# An antibody Fv against a RelE/ParE family toxin

A lone lysine stands among the glutamates and nonpolar side chains of a largely helical site on this target, a type II toxin-antitoxin system RelE/ParE family toxin from Acidobacteriota. All structures and outcomes here were computed, with each verdict resting on a predicted interface rather than an assay.

Target: MAYRVKISARAERDLMEIYEHIRAEESERAKNWYFGLGETILSLHNMPGRCPTAPENRKLRQLLYGNKPNVYRLIFRITRKSSHVDVLHIRHGARSQFRISDIK

Starting Fv: VH: EVQLVQSGAEVKKPGESLKISCKGSGYNPTYYWIGWVRQMPGKGLEWMGVINFYNSEIRYSPSFQGQVTISADKSISTAYLQWSSLKASDTAMYYCARGFNNLFKPLFRMDLDVWGKGTTVTVSS VL: QSVLTQPPSASGTPGQRVTISCSGSSSNIGGSPVYWYQQLPGTAPKLFIYRNNKRRSGVPDRFSGSKSGTSASLAISGLRSEDEADYYCAATDSSTGTGVFGTGTKVTVL

This is the structural model for those sequences.
């Protein structure tokens, strides 16, 4: 069963911050890494329930991308009735735990 | 090395058709837009439109909508700009340029980091 | 349609500071990042400034960009003869998702 992957306004800002932080405009390696992040997000259209729940909120799930020390957590929600996934946050693994107040 | 190689100069008469090409190499084209930019003799740069090599979405400047056709053959990393009936006013330099693709937001940014050398098109009777 | 307006020309002597304005609207400069291109005679444009004020690798630090409201500016401090070129600002029209170039400025070194 395929799910529609939706990106929240917060997750869009997170993606742009990552793009700018890695200076993707100047590096083919950084561009390719960013594409891999995008493909990882799109992979959630298949069996998103395979991903573990987030420690902060068991109604949310997480998917990791990258290699240490640059690992990012994709925080998302599955809505089975309408067969869609909402990507809510994309956070660097070294940052503090996200909070419910960070969800928009 | 990342390159965009454009087809050679063209001399045409009004009413003739034309298709010029822009072939990318040295990078994965899937995640890029290829855009077309016109520069008439002695004039500035005009953004004509772009094609997304990931999803094949095409966007035209309002000034060029219906005047040209943008297309691609992704299997050979090549974008095309095509006229069905050339006019003398189509005489110009035509550049292609690569733009980085934001996969999730359809917003195109003018971050055109690699340019072809241009194709000169001359249309005269 | 969207237009980014630049002065048609600017000039200075070697060592002077030259400033090029780029005037737009809330739908382009006001809503999206500004880019600057240098075009030397007979060559394709080259991206000099990205995201309003960031220099690409290899661009001298005497080039600087800025953006305020619906206007942007490119400054060349310490003008040199090799800076003689056409300069274009560029942005995306956020309402249509399409690109737009400025009208262009010819910089002459006297």
């Amino acid at each position: 069963m395929a799910y529609r992957v939706k990106i929240s306004a917060r997750a869009e800002r997170d993606l742009m911050e990552i793009y700018e932080h890695i200076r993707a405009e100047e590096s083919e390696r950084a561009k390719n890494w960013y594409f891999g992040l995008g493909e990882t997000i799109l992979s959630l259209h298949n069996m998103p329930g395979r991903c573990p729940t987030a420690p902060e909120n068991r109604k949310l799930r997480q998917l990791l991308y990258g290699n240490k020390p640059n690992v990012y957590r994709l925080i998302f929600r599955i809505t089975r009735k309408s067969s869609h996934v909402d990507v809510l946050h994309i956070r660097h693994g070294a940052r503090s735990q996200f909070r419910i107040s960070d969800i928009k | 090395e990342v390159q965009l190689v454009q087809s050679g100069a063209e001399v045409k008469k009004p009413g003739e058709s034309l298709k010029i090409s822009c072939k990318g190499s040295g990078y994965n084209p899937t995640y890029y837009w290829i855009g077309w930019v016109r520069q008439m003799p002695g004039k500035g740069l005009e953004w004509m439109g772009v094609i997304n090599f990931y999803n094949s979405e095409i966007r035209y400047s309002p000034s060029f909508q219906g005047q040209v056709t943008i297309s691609a053959d992704k299997s050979i990393s090549t974008a095309y700009l095509q006229w069905s009936s050339l006019k003398a006013s189509d005489t110009a330099m035509y550049y292609c340029a690569r733009g980085f693709n934001n996969l999730f937001k359809p917003l195109f940014r003018m971050d055109l980091d690699v340019w072809g050398k241009g194709t000169t098109v001359t249309v005269s009777s | 349609q969207s237009v980014l307006t630049q002065p048609p020309s600017a000039s200075g002597t070697p060592g002077q500071r030259v400033t090029i304005s780029c005037s737009g609207s809330s739908s382009n400069i006001g809503g999206s990042p500004v880019y600057w291109y240098q075009q030397l005679p007979g060559t394709a444009p080259k991206l000099f400034i990205y995201r309003n004020n960031k220099r690409r690798s290899g661009v001298p630090d005497r080039f600087s960009g800025s953006k305020s409201g619906t206007s942007a500016s490119l400054a060349i401090s310490g003008l040199r003869s090799e800076d003689e070129a056409d300069y274009y600002c560029a942005a995306t029209d956020s309402s249509t998702g399409t690109g737009v170039f400025g009208t262009g400025t010819k910089v002459t070194v006297l």

Binder residues are marked HC (heavy chain) or LC (light chain), and unmarked residues belong to the target. Numbering is sequential along each chain. Each round mutated the baseline, the best design up to that point.

## The rim of the site

Round 1 combined HC Y54F with LC Y50F. HC Tyr54 grazed Leu42, while LC Tyr50 lay against Glu25 and Glu26 and hydrogen-bonded to the latter. The variant ranked lower. HC Phe54 packed on Leu42 and LC Phe50 stayed against both glutamates, but the hydrogen bond was gone, a plausible cost on this acidic edge.

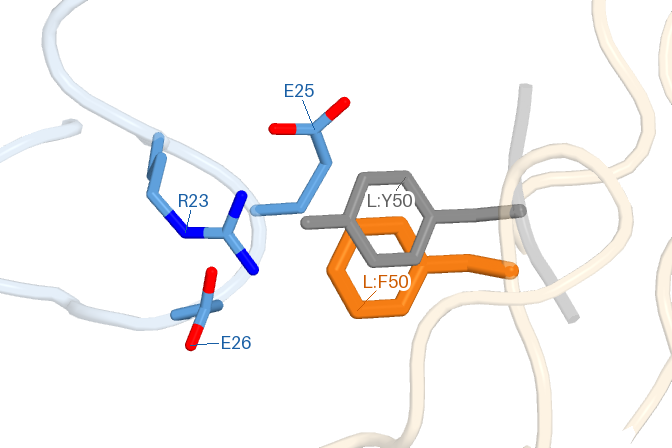
LC Y50F near Arg23, Glu25 and Glu26, with the old side chain gray, the new one orange and target residues blue. Here and below, any dashes link polar atoms that lie close in one sampled model; the text goes by what most predictions agree on, which may be fewer bonds.

In round 2, LC R56E/S57A replaced residues with no steady hold on the target. Computed binding went down. The new side chains made no steady contact either, but HC Arg109 lost Met16 and its salt bridge to Glu20. Added negative charge may have suited the acidic surface poorly.

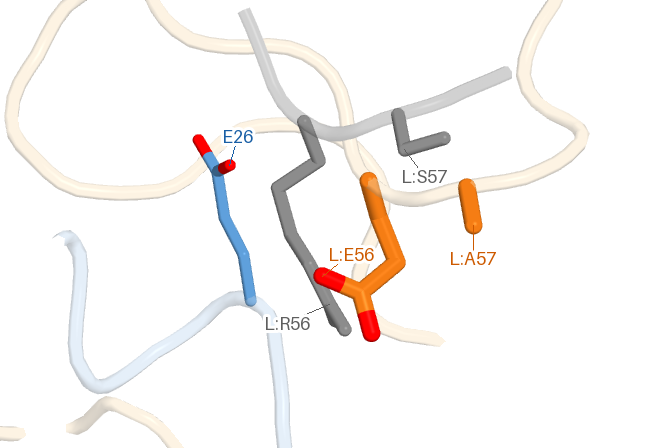
LC R56E/S57A near Glu26.

## Around Phe35 and the hydrophobic patch

Round 3 tested HC Y31F, where the tyrosine rested on Phe35 and hydrogen-bonded to Glu39. Predicted binding was essentially unchanged. The phenylalanine touched Phe35, Gly38, Glu39 and Leu42, so broader packing may have offset the lost bond.

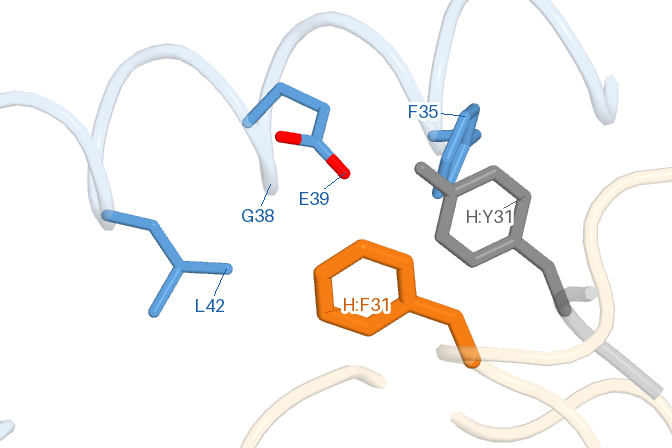
HC Y31F with Phe35, Gly38, Glu39 and Leu42.

Round 4 introduced HC Y54H/L103S/F104S/K105R. HC Tyr54 skimmed Leu42, HC Leu103 covered Gly38, and HC Lys105 formed a salt bridge with Glu12. HC Phe104 sat on a hydrophobic patch of Ile7, Leu15, Gly38, Ile41 and Leu42. The modelled interface deteriorated. HC His54 reached Phe35, HC Ser103 hydrogen-bonded to the target backbone, and HC Arg105 kept the salt bridge. HC Ser104 touched only Gly38, and uncovering the patch probably outweighed the new contacts.

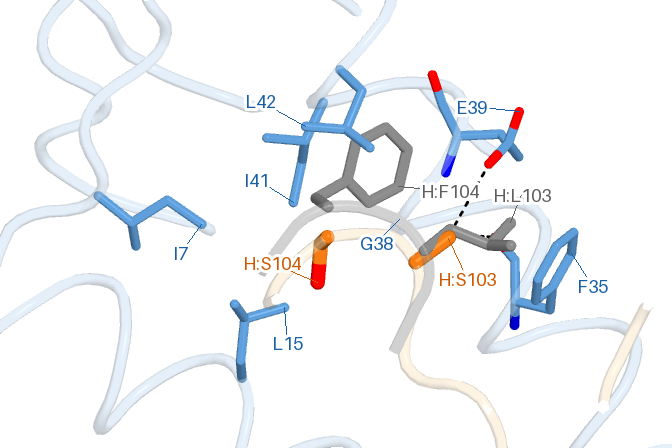
HC L103S/F104S with Leu15, Phe35, Gly38, Ile41 and Leu42, the old binder laid onto the new pose.

HC Y31R/K105F, in round 5, replaced the tyrosine on Phe35 and Glu39 and the lysine paired with Glu12. This design ranked higher and became the baseline. HC Arg31 stayed on Phe35, HC Phe105 packed against Leu15 and Met16, and HC Tyr54, Asn101 and Asn102 gained contacts with Phe35 or Tyr34. Nonpolar burial may have been worth more than the salt bridges lost at Glu12 and Glu20, though neither mutation was tested alone.

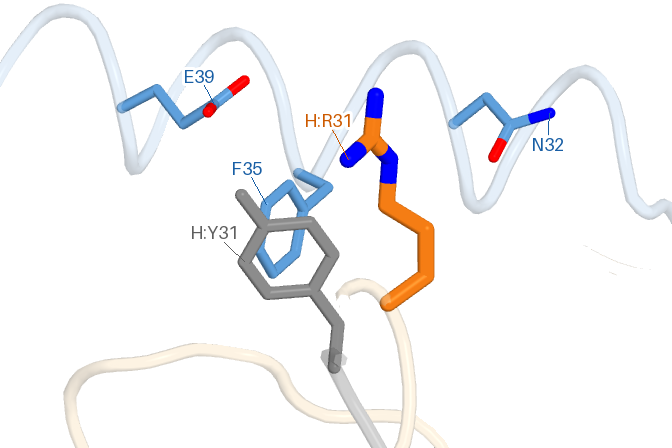
HC Y31R with Asn32, Phe35 and Glu39.

Round 6 tried HC Y54N/F105I. The tyrosine now lay on Phe35 and Glu39, and the phenylalanine on Leu15 and Met16. Predicted binding was reduced. HC Asn54 had no steady partner and HC Ile105 reached only Met16, suggesting that the smaller side chains covered too little surface.

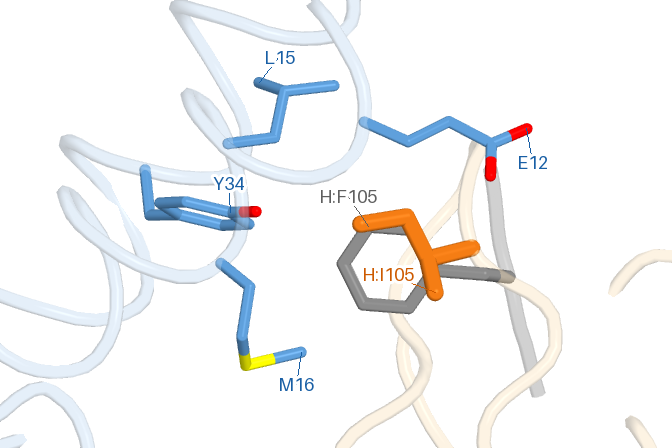
HC F105I with Glu12, Leu15, Met16 and Tyr34.

## Glu25, Glu28 and Lys31

Round 7 made HC D111N, at an aspartate close to the like charge of Glu25. The ranking held about level, and the baseline stayed. The asparagine only brushed Tyr19 and Glu25, so any repulsion it relieved was presumably small.

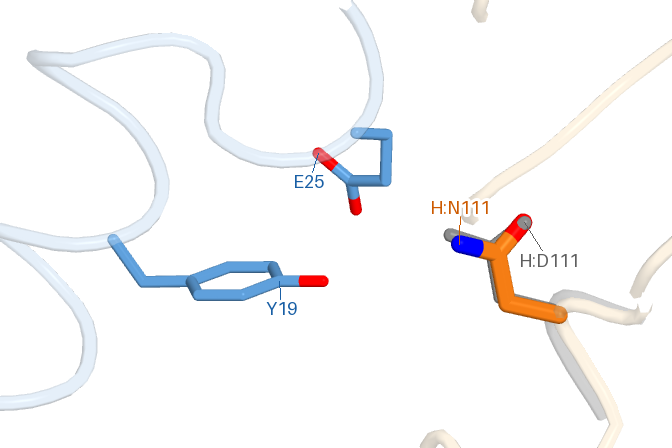
HC D111N near Tyr19 and Glu25.

In round 8, HC Y32F removed a hydroxyl that hydrogen-bonded to Glu28 from a ring lying on Lys31. Computed binding went up, and the mutation was carried forward. The ring stayed on Lys31, HC Val2 regained contact with Glu28, and LC Ser57 made a backbone hydrogen bond to Glu26. The hydroxyl was evidently dispensable, and its removal may have let the Fv settle more closely.

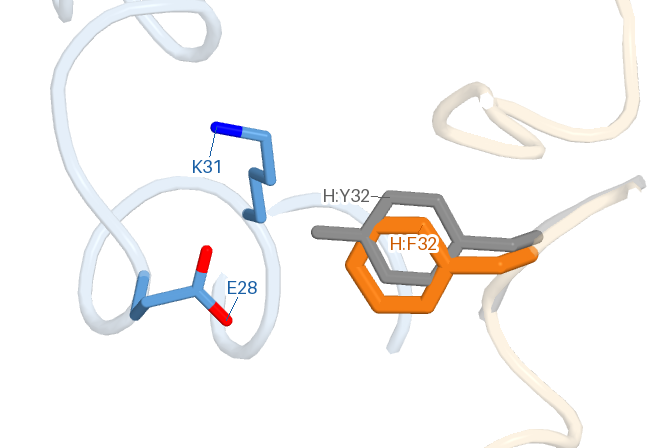
HC Y32F with Glu28 and Lys31.

## CDR-H3 and its neighbors

Round 9 brought HC F32Y/R98Y/N101D/F105R. HC Phe32 lay on Lys31, HC Arg98 formed a salt bridge with Glu28, HC Asn101 touched Phe35, and HC Phe105 covered Glu12, Leu15 and Met16. The variant ranked far lower. No reliable pose emerged, so the cause is uncertain, but losing both a charge pair and aromatic packing could explain it.

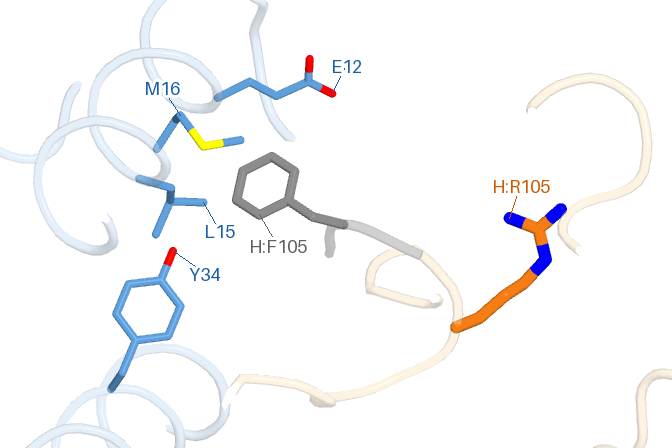
HC F105R with Glu12, Leu15, Met16 and Tyr34, the variant laid onto the earlier design's pose.

Round 10 joined HC F32Y/Y54I/F104Y to LC R51F. The heavy-chain residues had contacted Lys31, Phe35 and the hydrophobic patch, respectively, while LC Arg51 bridged to Glu20 and Glu25. The modelled interface deteriorated sharply. HC Tyr32 recovered its bond to Glu28 and HC Ile54 stayed on Phe35, but HC Tyr104 held only Leu15 and Ile41, and LC Phe51 merely grazed Met16. A hydroxyl on the nonpolar patch and the missing salt bridges were both likely liabilities.

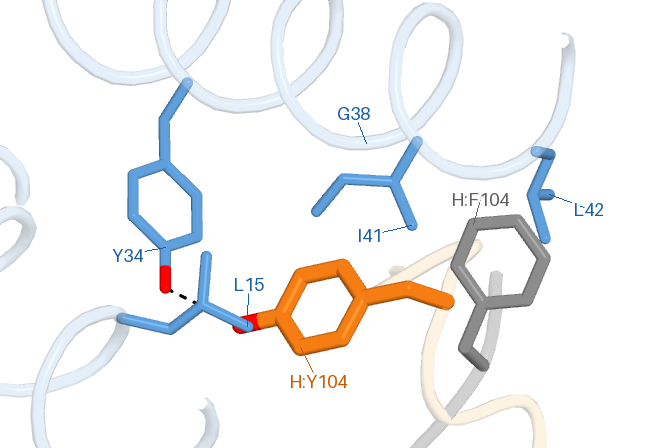
HC F104Y with Leu15, Tyr34, Gly38, Ile41 and Leu42, the old binder laid onto the new pose.

Round 11 paired HC D111Y, at the aspartate near Glu25, with LC R56N, at an arginine in slight contact with Glu26. The result was far inferior by the score. HC Tyr111 packed and hydrogen-bonded against Tyr19, but LC Asn56 found no partner, and LC Tyr50 and Ser57 lost contacts with Glu26. The bulky ring may have displaced the light chain, or the arginine's charge may have been missed.

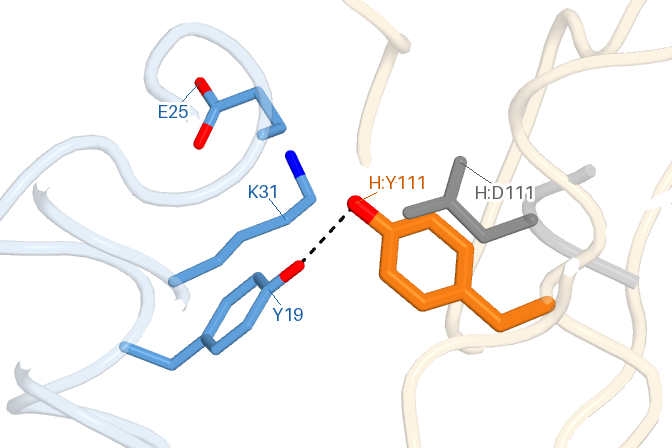
HC D111Y with Tyr19, Glu25 and Lys31.

HC F32Y/R98Y/F100A/N102V followed in round 12. Besides the ring on Lys31 and the arginine paired with Glu28, it changed HC Phe100, nested among Tyr19, Lys31, Tyr34 and Phe35, and HC Asn102, against Tyr19 and Tyr34. Predicted binding was greatly reduced. The complex could not be placed with confidence. Alanine would presumably leave a hollow in the aromatic cluster, although the arginine's loss could matter as much.

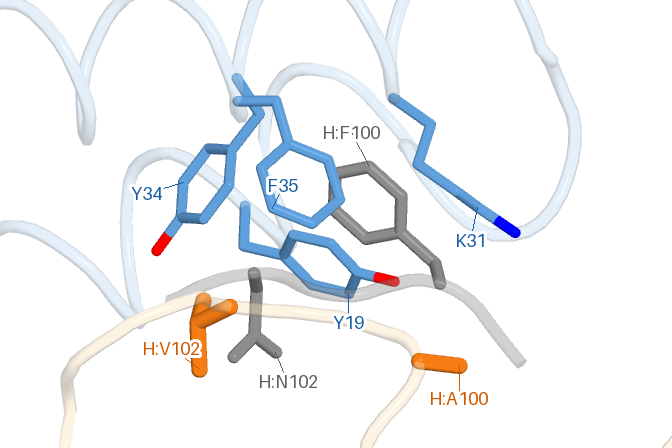
HC F100A/N102V with Tyr19, Lys31, Tyr34 and Phe35.

Round 13 applied HC R31Y/N101F/F104G/F105K. HC Arg31 contacted Asn32 and Phe35, HC Asn101 touched Phe35, and the phenylalanines spanned the surface from Leu42 to Met16. Computed binding fell. The pose shifted, with HC Tyr31 still on Phe35, HC Phe101 and Gly104 making only glancing contacts, and HC Lys105 forming a backbone hydrogen bond to Glu12. Removing the adjacent rings probably loosened the loop's grip.

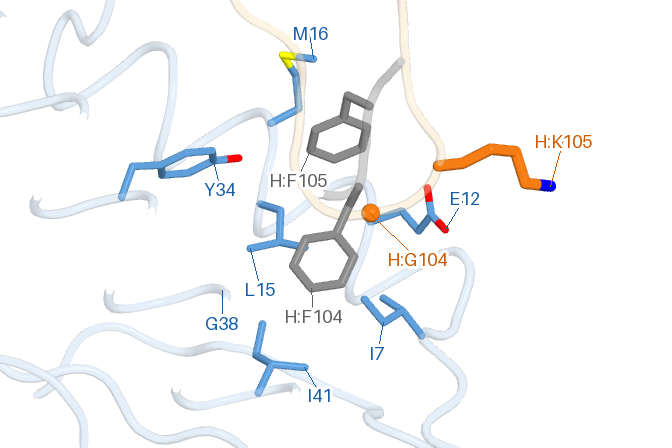
HC F104G/F105K with Ile7, Glu12, Leu15, Met16 and Ile41.

Round 14 introduced HC R31Y/G99I/N102M/D111N. HC Arg31 lay on Asn32 and Phe35, hydrogen-bonding to the former, and HC Gly99 had no steady contact. HC Asn102 touched Tyr19 and Tyr34, and HC Asp111 sat near Glu25. The modelled interface improved, making this the baseline. HC Tyr31 packed on Asn32 and Phe35, HC Met102 lay on Met16 and Tyr19, and HC Asn111 again only brushed the target. Methionine plausibly suited its nonpolar neighbors, and HC Ile99, still without a partner, might have stiffened the loop. The gain cannot be assigned to one mutation.

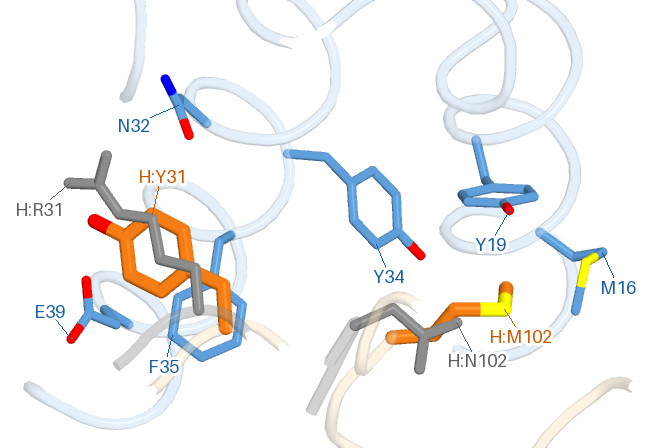
HC R31Y/N102M with Met16, Tyr19, Asn32, Tyr34 and Phe35.

## The charge pairs at Glu28 and Lys31

Round 15 tested HC D113A. The aspartate formed a salt bridge with Lys31 while lying near the like charge of Glu28. Computed binding dropped steeply. No dependable pose remained. Since this mutation stood alone, the aspartate mattered, probably because pairing with Lys31 and shaping the loop's base outweighed any repulsion.

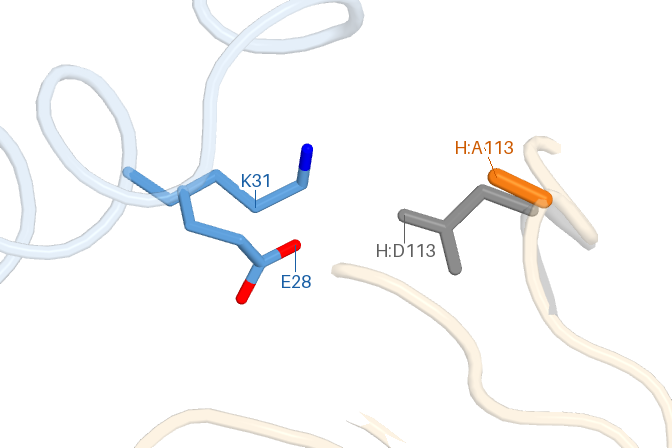
HC D113A with Glu28 and Lys31, the variant laid onto the earlier design's pose.

In round 16, HC Y54K/R98I/F100L/F105R replaced the tyrosine on Phe35, the arginine paired with Glu28, the ring in the aromatic cluster and the ring on Leu15 and Met16. The design ranked far below the baseline. Its pose was unresolved, as with every variant lacking HC Arg98. That points toward the Glu28 salt bridge, but each such variant also lost aromatic packing.

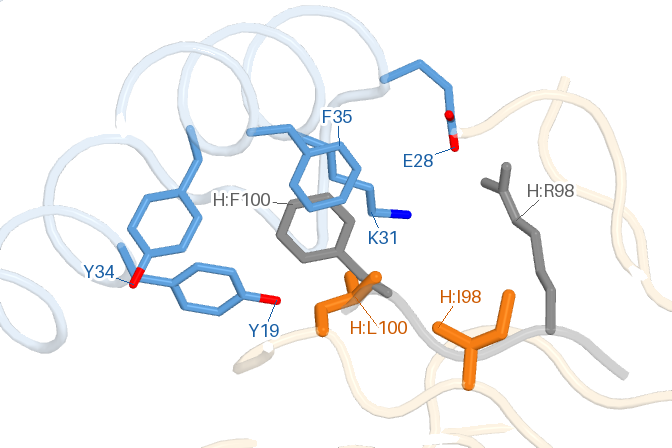
HC R98I/F100L with Tyr19, Glu28, Lys31, Tyr34 and Phe35.

## The interface as a whole

The best design came from round 14. It differed from the start by HC Y32F/G99I/N102M/K105F/D111N, ranked far higher and had a confidently predicted interface.

Final Fv: VH: EVQLVQSGAEVKKPGESLKISCKGSGYNPTYFWIGWVRQMPGKGLEWMGVINFYNSEIRYSPSFQGQVTISADKSISTAYLQWSSLKASDTAMYYCARIFNMLFFPLFRMNLDVWGKGTTVTVSS VL: QSVLTQPPSASGTPGQRVTISCSGSSSNIGGSPVYWYQQLPGTAPKLFIYRNNKRRSGVPDRFSGSKSGTSASLAISGLRSEDEADYYCAATDSSTGTGVFGTGTKVTVL

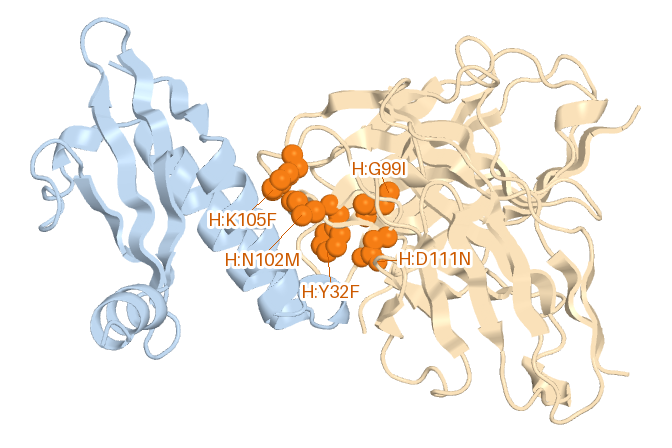
The final complex, with the target pale blue, the binder pale orange and side chains that differ from the start as orange spheres.

The predictions favored a nonpolar CDR-H3 flanked by matched charges. Phenylalanine suited HC 100 in the Tyr19, Tyr34 and Phe35 cluster, HC 104 on the patch around Ile41, and HC 105 over Leu15 and Met16, with methionine at HC 102 alongside. At the edge, they favored HC Asp113 against Lys31, HC Arg98 against Glu28, LC Arg51 between Glu20 and Glu25, and LC Tyr50 on Glu26. Single mutations supported the aspartate at HC 113 and phenylalanine over tyrosine at HC 32, whereas the other preferences were inferred from combined changes.

HC 31 accepted several large side chains, and HC 111 took aspartate or asparagine. The predictions argued against small or polar replacements for the CDR-H3 rings, against breaking the edge charge pairs, and, less certainly, against bulk at HC 111 or loss of positive charge at LC 56.